Scientist: The target is an RNA polymerase sigma factor 70 region 4 type 2 domain-containing protein from Streptomyces: MAIPATERWTAFRDEPPEGDVLNPHPRALPVTDARSRPMNQQSLLGLAGFVQLHRIHYLSYARARLLDETASQAAVDATISVVAGRWSELLRNARPAADAWQQLRAQIQAVSRDADGPDPAVGRLYCALPQDTADTALLRWRLSMTPEAIADLMGIDIPTVTASLLTARRQFSDTALRQLEHHASQQ

The starting design is an 86-residue minibinder: EEEEEREIFKRDLYFFIKYFRKIISKSGGGNPASFDFLPAMEDAVEDGDFESVRLLFIEFFFLSGDSDDDEFFFFFFLFLLFFFDR

Here is the predicted structure of the unmutated complex.
Amino acid sequence: MAIPATERWTAFRDEPPEGDVLNPHPRALPVTDARSRPMNQQSLLGLAGFVQLHRIHYLSYARARLLDETASQAAVDATISVVAGRWSELLRNARPAADAWQQLRAQIQAVSRDADGPDPAVGRLYCALPQDTADTALLRWRLSMTPEAIADLMGIDIPTVTASLLTARRQFSDTALRQLEHHASQQ
Amino acid sequence: EEEEEREIFKRDLYFFIKYFRKIISKSGGGNPASFDFLPAMEDAVEDGDFESVRLLFIEFFFLSGDSDDDEFFFFFFLFLLFFFDR
């Protein structure tokens, strides 16, 4: 299944005139008239960049949480569809990546009713820690992301990532952390 | 109103440029990395000079030559579709 952002990009390619009376169909709009450029057309560049930066990491996170490729793809696709439909609204917020991350967690929760659940090391992580802290630990130690990359992905600042990792290391046993890291090493 | 729309557009372009920075760092050894296109693009976005963003990106693309990076060609096609209104 193509990502929802790809579906939106396809709509741009075929771009039906969505009530735009300015009619961009000649596409020969004067280049000097950039001040009147439709916001929807311009906002899709950033959306494309956002999807290209985050989708693979969203998918890696979903796979670690769900252990089901089809469900993981569905959750990520649904997340991107919601983000694409609300992109202008998200851009009004200081942290659009944080809003998108919350959407991803909601989509994963919606499909995670599977009885099998994640592997035991991940399950113990989410049982022992608050969800935001567990997410940070998963990204850091299972998925080998740097604190900077985690901050970008979750839409939080680096000091918050660092504090969460310290909390996780203090509260989560050394044996559990090694099991989490060891599995990532063999992958 | 118009100011809000310009700020939203600037924030949109920051995500585009962030990905563009990632593409450039993967291409590392290419000649265009030495021309400091990213700082010029970032300045143009902050000034709201979207024509300069367009021209700098086109110039960067032609100076990059034949990149083997599929992500680069994908973003170039997106850029053409939106900045040239095609």

How does it sit?

Colleague: Every structure and outcome here is computed, not measured. The binder's first helix lays Phe15 against target Gly46, Phe50, Trp87 and Pro96, while its Asp12 hydrogen-bonds to target Trp87 and the Gly46 backbone. Phenylalanines on its fourth helix cover target Leu44, Leu45 and Ala48.

Scientist: Do the binder edits Glu4→Leu and Arg86→Asp improve binding, or are they a liability?

Colleague: Neither; they're predicted neutral, so the start remains the working design. Leucine gives up Glu4's salt bridge to target Arg92, which suggests that bridge is dispensable. Position 86, at the binder's tail, has no lasting contact either way.

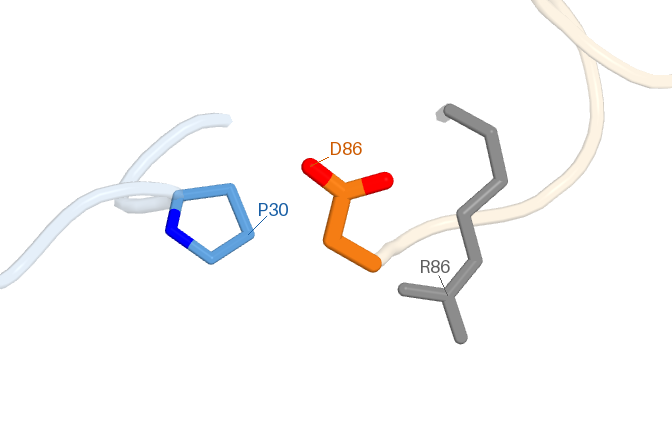
Arg86→Asp near target Pro30, with the old side chain gray, the new one orange and the target blue. Only one of the repeated predictions is pictured each time, with dashes for its possible hydrogen bonds; only those that persist from model to model count as bonds in the text.

Scientist: Is the mutant with Phe9→Thr, Phe15→Tyr and Tyr19→Ala predicted to be the better binder?

Colleague: Yes, and it becomes the working design. Along the first helix, Thr9 only grazes target Gln42, where phenylalanine packed, and Tyr15 keeps the old ring's partners. Ala19 holds target Gly49 and Leu53 but loses Gln52. A small residue opposite glycine may let the helices settle together, though no edit can be credited alone.

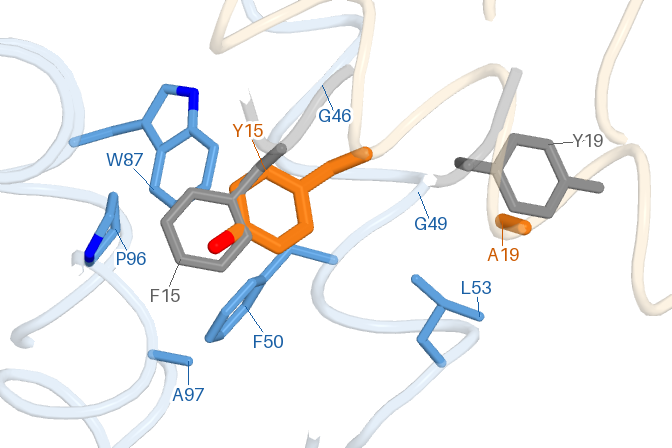
Phe15→Tyr and Tyr19→Ala with target Gly46, Gly49, Phe50, Leu53 and Trp87.

Scientist: I'm tempted to drop Tyr15→Leu with Phe83→Trp. Would I miss a better binder?

Colleague: No, predicted binding is about the same, so neither stays. Of tyrosine's target partners, leucine retains only Trp87, and position 83 loses its faint touch on target Gln42. The shifted pose may compensate, since binder Lys22 gains a salt bridge to target Asp152.

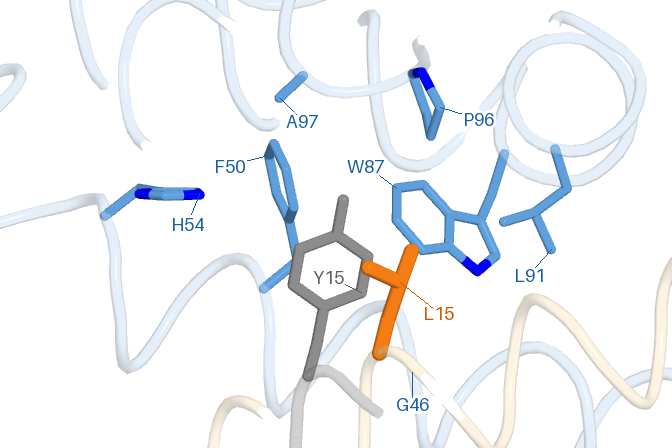
Tyr15→Leu with target Gly46, Phe50, Trp87 and Pro96.

Scientist: Does Phe82→Ile help binding or hurt it?

Colleague: Neither, by prediction, and Phe82 stays. In the working design that fourth-helix ring has no stable contact, whereas isoleucine meets target Gln41, Leu44 and Leu45. Extra contacts needn't make a better design.

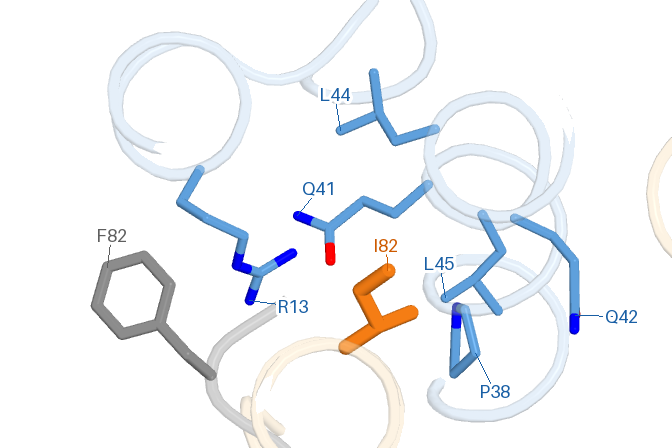
Phe82→Ile with target Gln41, Leu44 and Leu45.

Scientist: Is Ile8→Val with Glu51→Lys predicted to bind better?

Colleague: No, comparably, so both are left behind. Valine, shorter but still branched and hydrophobic, rests on target Leu91 and Arg92 as isoleucine does. The charge reversal on the third helix involves no steady contact.

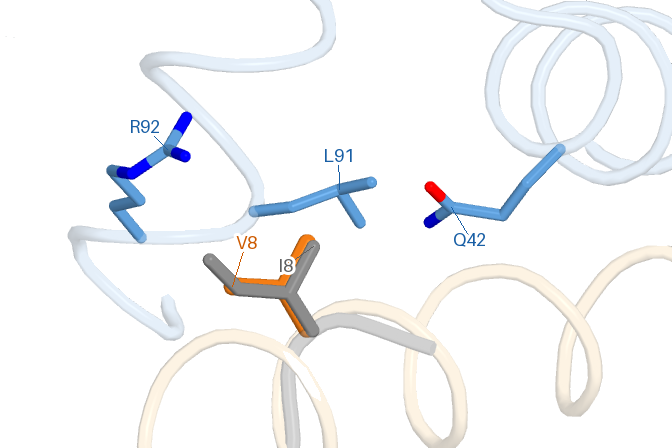
Ile8→Val with target Gln42, Leu91 and Arg92.

Scientist: Would dropping Leu81→Tyr mean missing a better binder?

Colleague: No, it's expected to bind about the same, and leucine stays. At this stage neither side chain engages the target from this fourth-helix position.

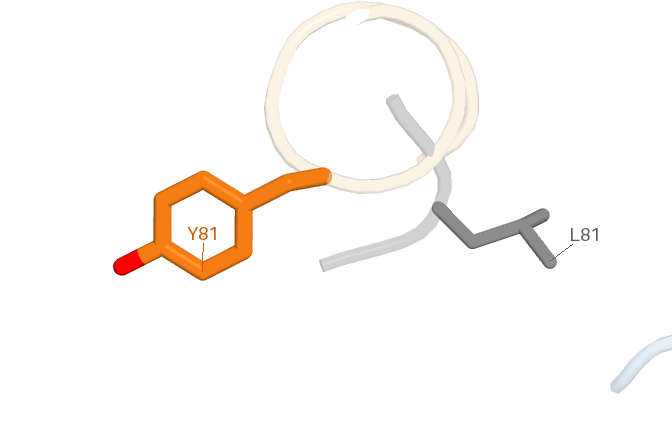
Leu81→Tyr, with no target residue close enough to draw.

Scientist: Are Asp12→Asn and Phe79→Leu an improvement or a liability?

Colleague: They're predicted neutral and aren't adopted. Asparagine keeps the hydrogen bond to target Trp87, loses the one to Gly46's backbone, and trades packing on Ser43 and Leu91 for Gln42. Binder position 79 has no settled contact before or after.

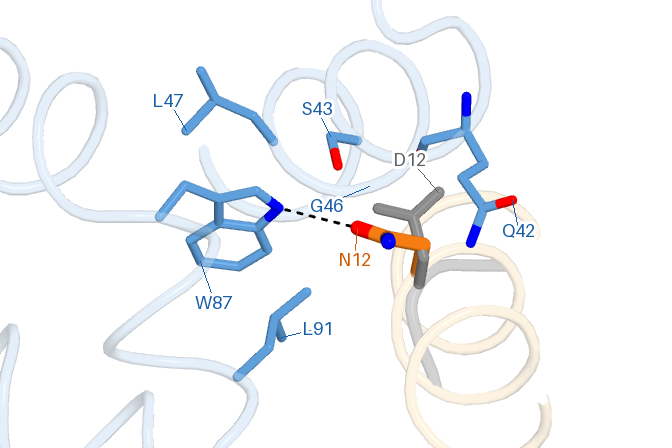
Asp12→Asn with target Gln42, Gly46 and Trp87.

Scientist: Is the Glu7→Arg and Leu80→Arg mutant predicted to be better?

Colleague: Yes, and both carry forward. Neither position holds the target before or after, so their own contacts don't explain it. The pose shifts, bringing binder Phe50 on the third helix against target Gln41 and Gln42, so the benefit may be indirect.

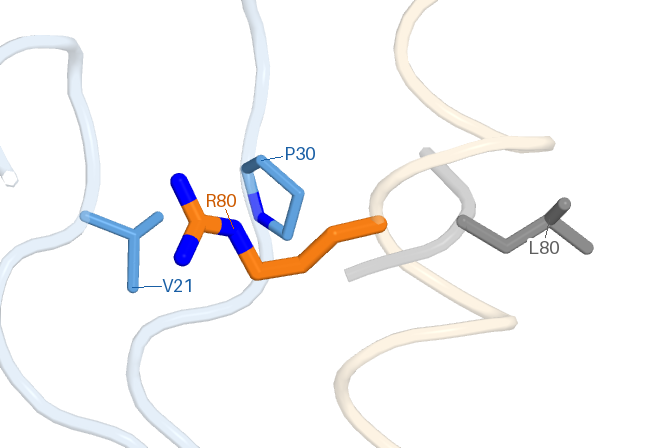
Leu80→Arg with target Val21 and Pro30.

Scientist: I'm tempted to skip Phe16→Trp, Phe50→Asp and Phe79→Arg together. Would I lose a better binder?

Colleague: No, drop them; predicted binding is far worse. In the working design, Phe16 and Phe50 both cover target Leu45, while Phe79 has no regular partner. The mutant has no reliable pose to inspect. Enlarging one ring and replacing the other with a charge could spoil that hydrophobic cover, but the blame can't be divided.

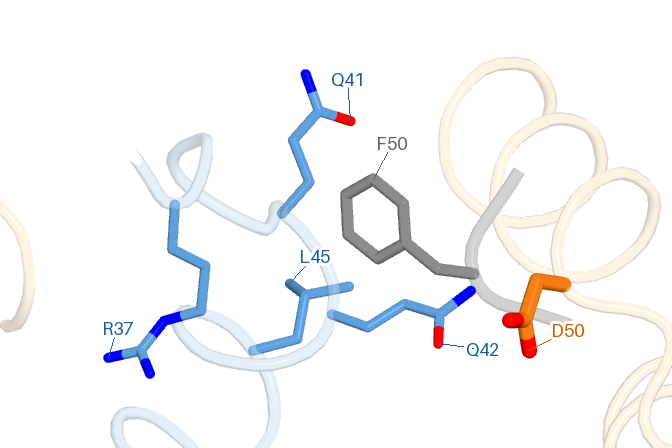
Binder Phe50→Asp with target Gln41, Gln42 and Leu45.

Scientist: Do Ala19→His, Leu81→Glu and Asp85→Phe improve binding or weaken it?

Colleague: They're a large predicted liability and are discarded. Ala19 nestles against target Gly49, Gln52 and Leu53, binder Leu81 now reaches target Leu44, and binder Asp85 skims target Gln41. Again the mutant can't be placed confidently. Histidine may crowd the helix, or glutamate may suit a leucine neighbour poorly.

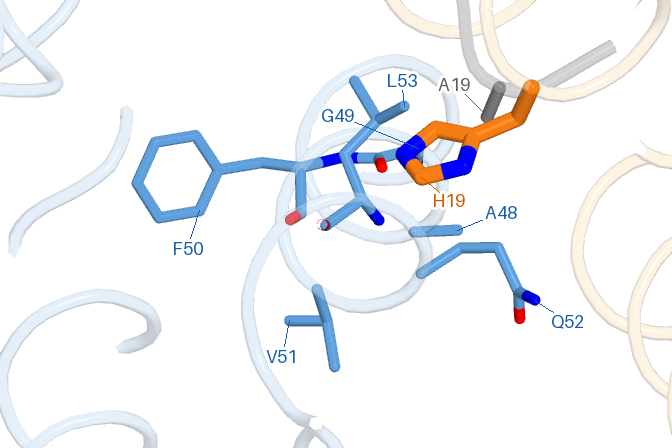
Ala19→His, laid onto the earlier pose, with target Gly49, Gln52 and Leu53.

Scientist: Is Asp12→Asn alone predicted to be the better binder here?

Colleague: Yes, and it joins the working design. It again keeps the hydrogen bond to target Trp87 and loses the one to Gly46, along with packing on Leu91. Binder Arg11 takes over target Pro96 from binder Tyr15. A neutral amide may be easier to bury than a carboxylate. But the same edit is neutral alongside Phe79→Leu in the earlier design, so any advantage seems to depend on context.

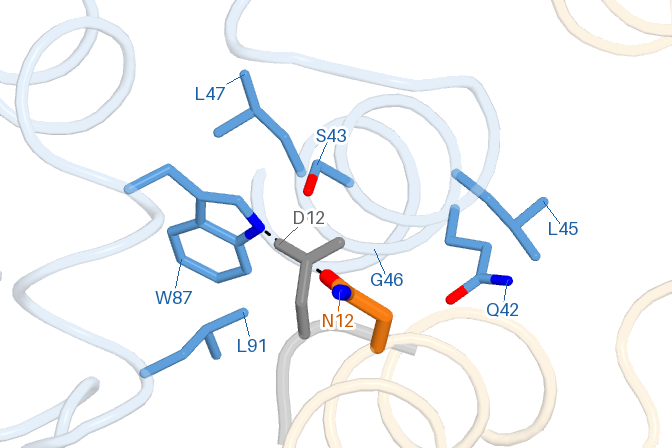
Asp12→Asn with target Gln42, Gly46, Trp87 and Leu91.

Scientist: Would I miss anything by dropping Phe57→Tyr with Leu81→Tyr?

Colleague: No, drop them; predicted binding declines. By now Leu81 lies against target Gln41 and Leu44, with a backbone hydrogen bond to Gln41. Tyrosine loses all that, and binder Phe74 and Phe77 leave target Ala48. Position 57 has no steady contact either way, so I suspect a displaced fourth helix.

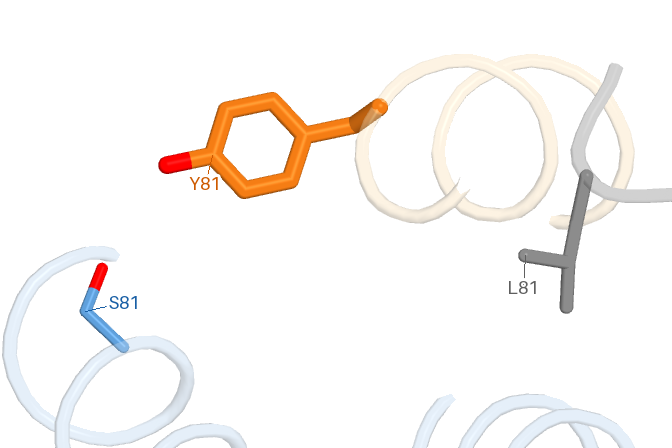
Binder Leu81→Tyr with target Ser81.

Scientist: Are Glu71→Ala and Phe76→His a help or a liability?

Colleague: They improve predicted binding, and both are kept. These fourth-helix positions make no persistent target contact in either form, so the contacts leave the gain unexplained.

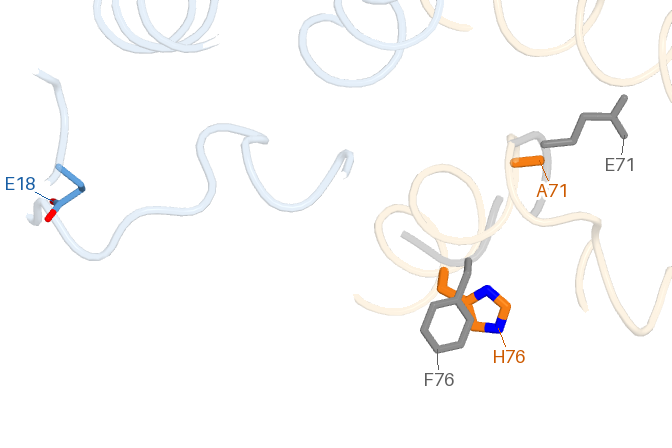
Glu71→Ala and Phe76→His with target Glu18.

Scientist: Is Arg11→Leu with Lys22→Gln predicted to be better?

Colleague: No, comparable, so the working design stands. Leucine keeps the packing on target Leu91 and Pro96 but can't make arginine's hydrogen bonds to the backbone of Leu91, Asn93 and Ala94. Perhaps the packing matters more. Binder position 22 only brushes the target with either residue.

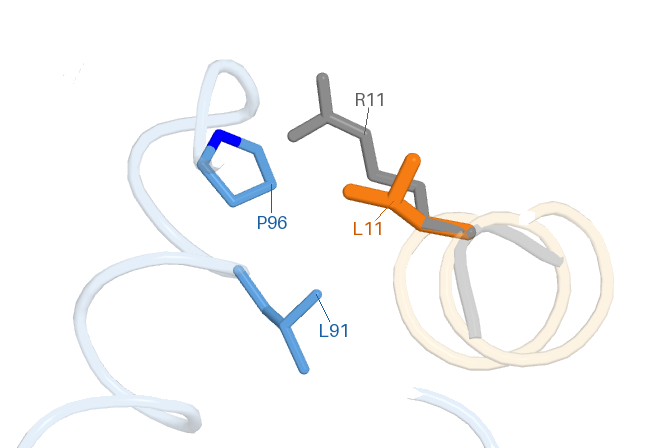
Arg11→Leu with target Leu91 and Pro96.

Scientist: I'm inclined to drop Leu81→Tyr with Arg86→Asn. Would that cost me a better binder?

Colleague: No, let it go; it's predicted worse. Tyrosine retains the backbone hydrogen bond to target Gln41 and the contact with Leu44, but stops packing against Gln41. Binder position 86 stays unengaged. Leucine seems the better fit once position 81 joins the interface, although both unfavourable tyrosine mutants carry a second edit.

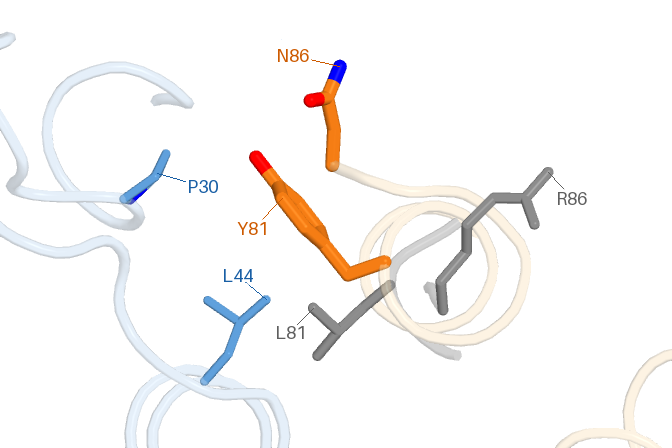
Leu81→Tyr and Arg86→Asn with target Pro30 and Leu44.

Scientist: Which design is best overall?

Colleague: The one carrying Glu7→Arg, Phe9→Thr, Asp12→Asn, Phe15→Tyr, Tyr19→Ala, Glu71→Ala, Phe76→His and Leu80→Arg. It has a confidently modelled interface and is predicted to bind far better than the start: EEEEERRITKRNLYYFIKAFRKIISKSGGGNPASFDFLPAMEDAVEDGDFESVRLLFIEFFFLSGDSDDDAFFFFHFLFRLFFFDR

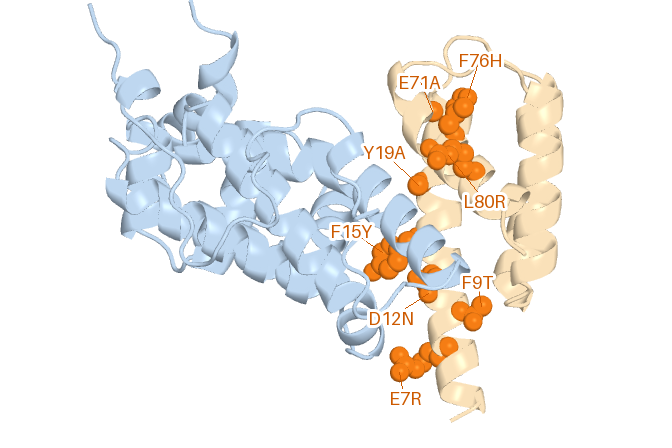
The final complex, with the target pale blue, the binder pale orange and the changed side chains as orange spheres.

Scientist: So what does this target want from a binder?

Colleague: On the binder's first helix, the predictions favor asparagine at 12 hydrogen-bonding to target Trp87, tyrosine at 15 over target Gly46 and Phe50, and a small residue at 19 facing target Gly49, though those last two arrive together. Binder positions 8 and 11 supply nonpolar packing on target Leu91, and binder Lys18 pairs with target Asp152. Valine at 8 and leucine at 11 or 15 appear tolerated.

They also favor hydrophobic cover for target Leu44, Leu45 and Ala48, supplied by binder Phe16, Phe50, Phe74, Phe77, Leu78, Leu81 and Phe82. Judging from combined edits, avoid acids at binder positions 50 and 81, extra bulk at 16 and 19, and tyrosine at 81 once it meets the target. Positions without steady contacts deserve attention too, since some predicted gains arise there.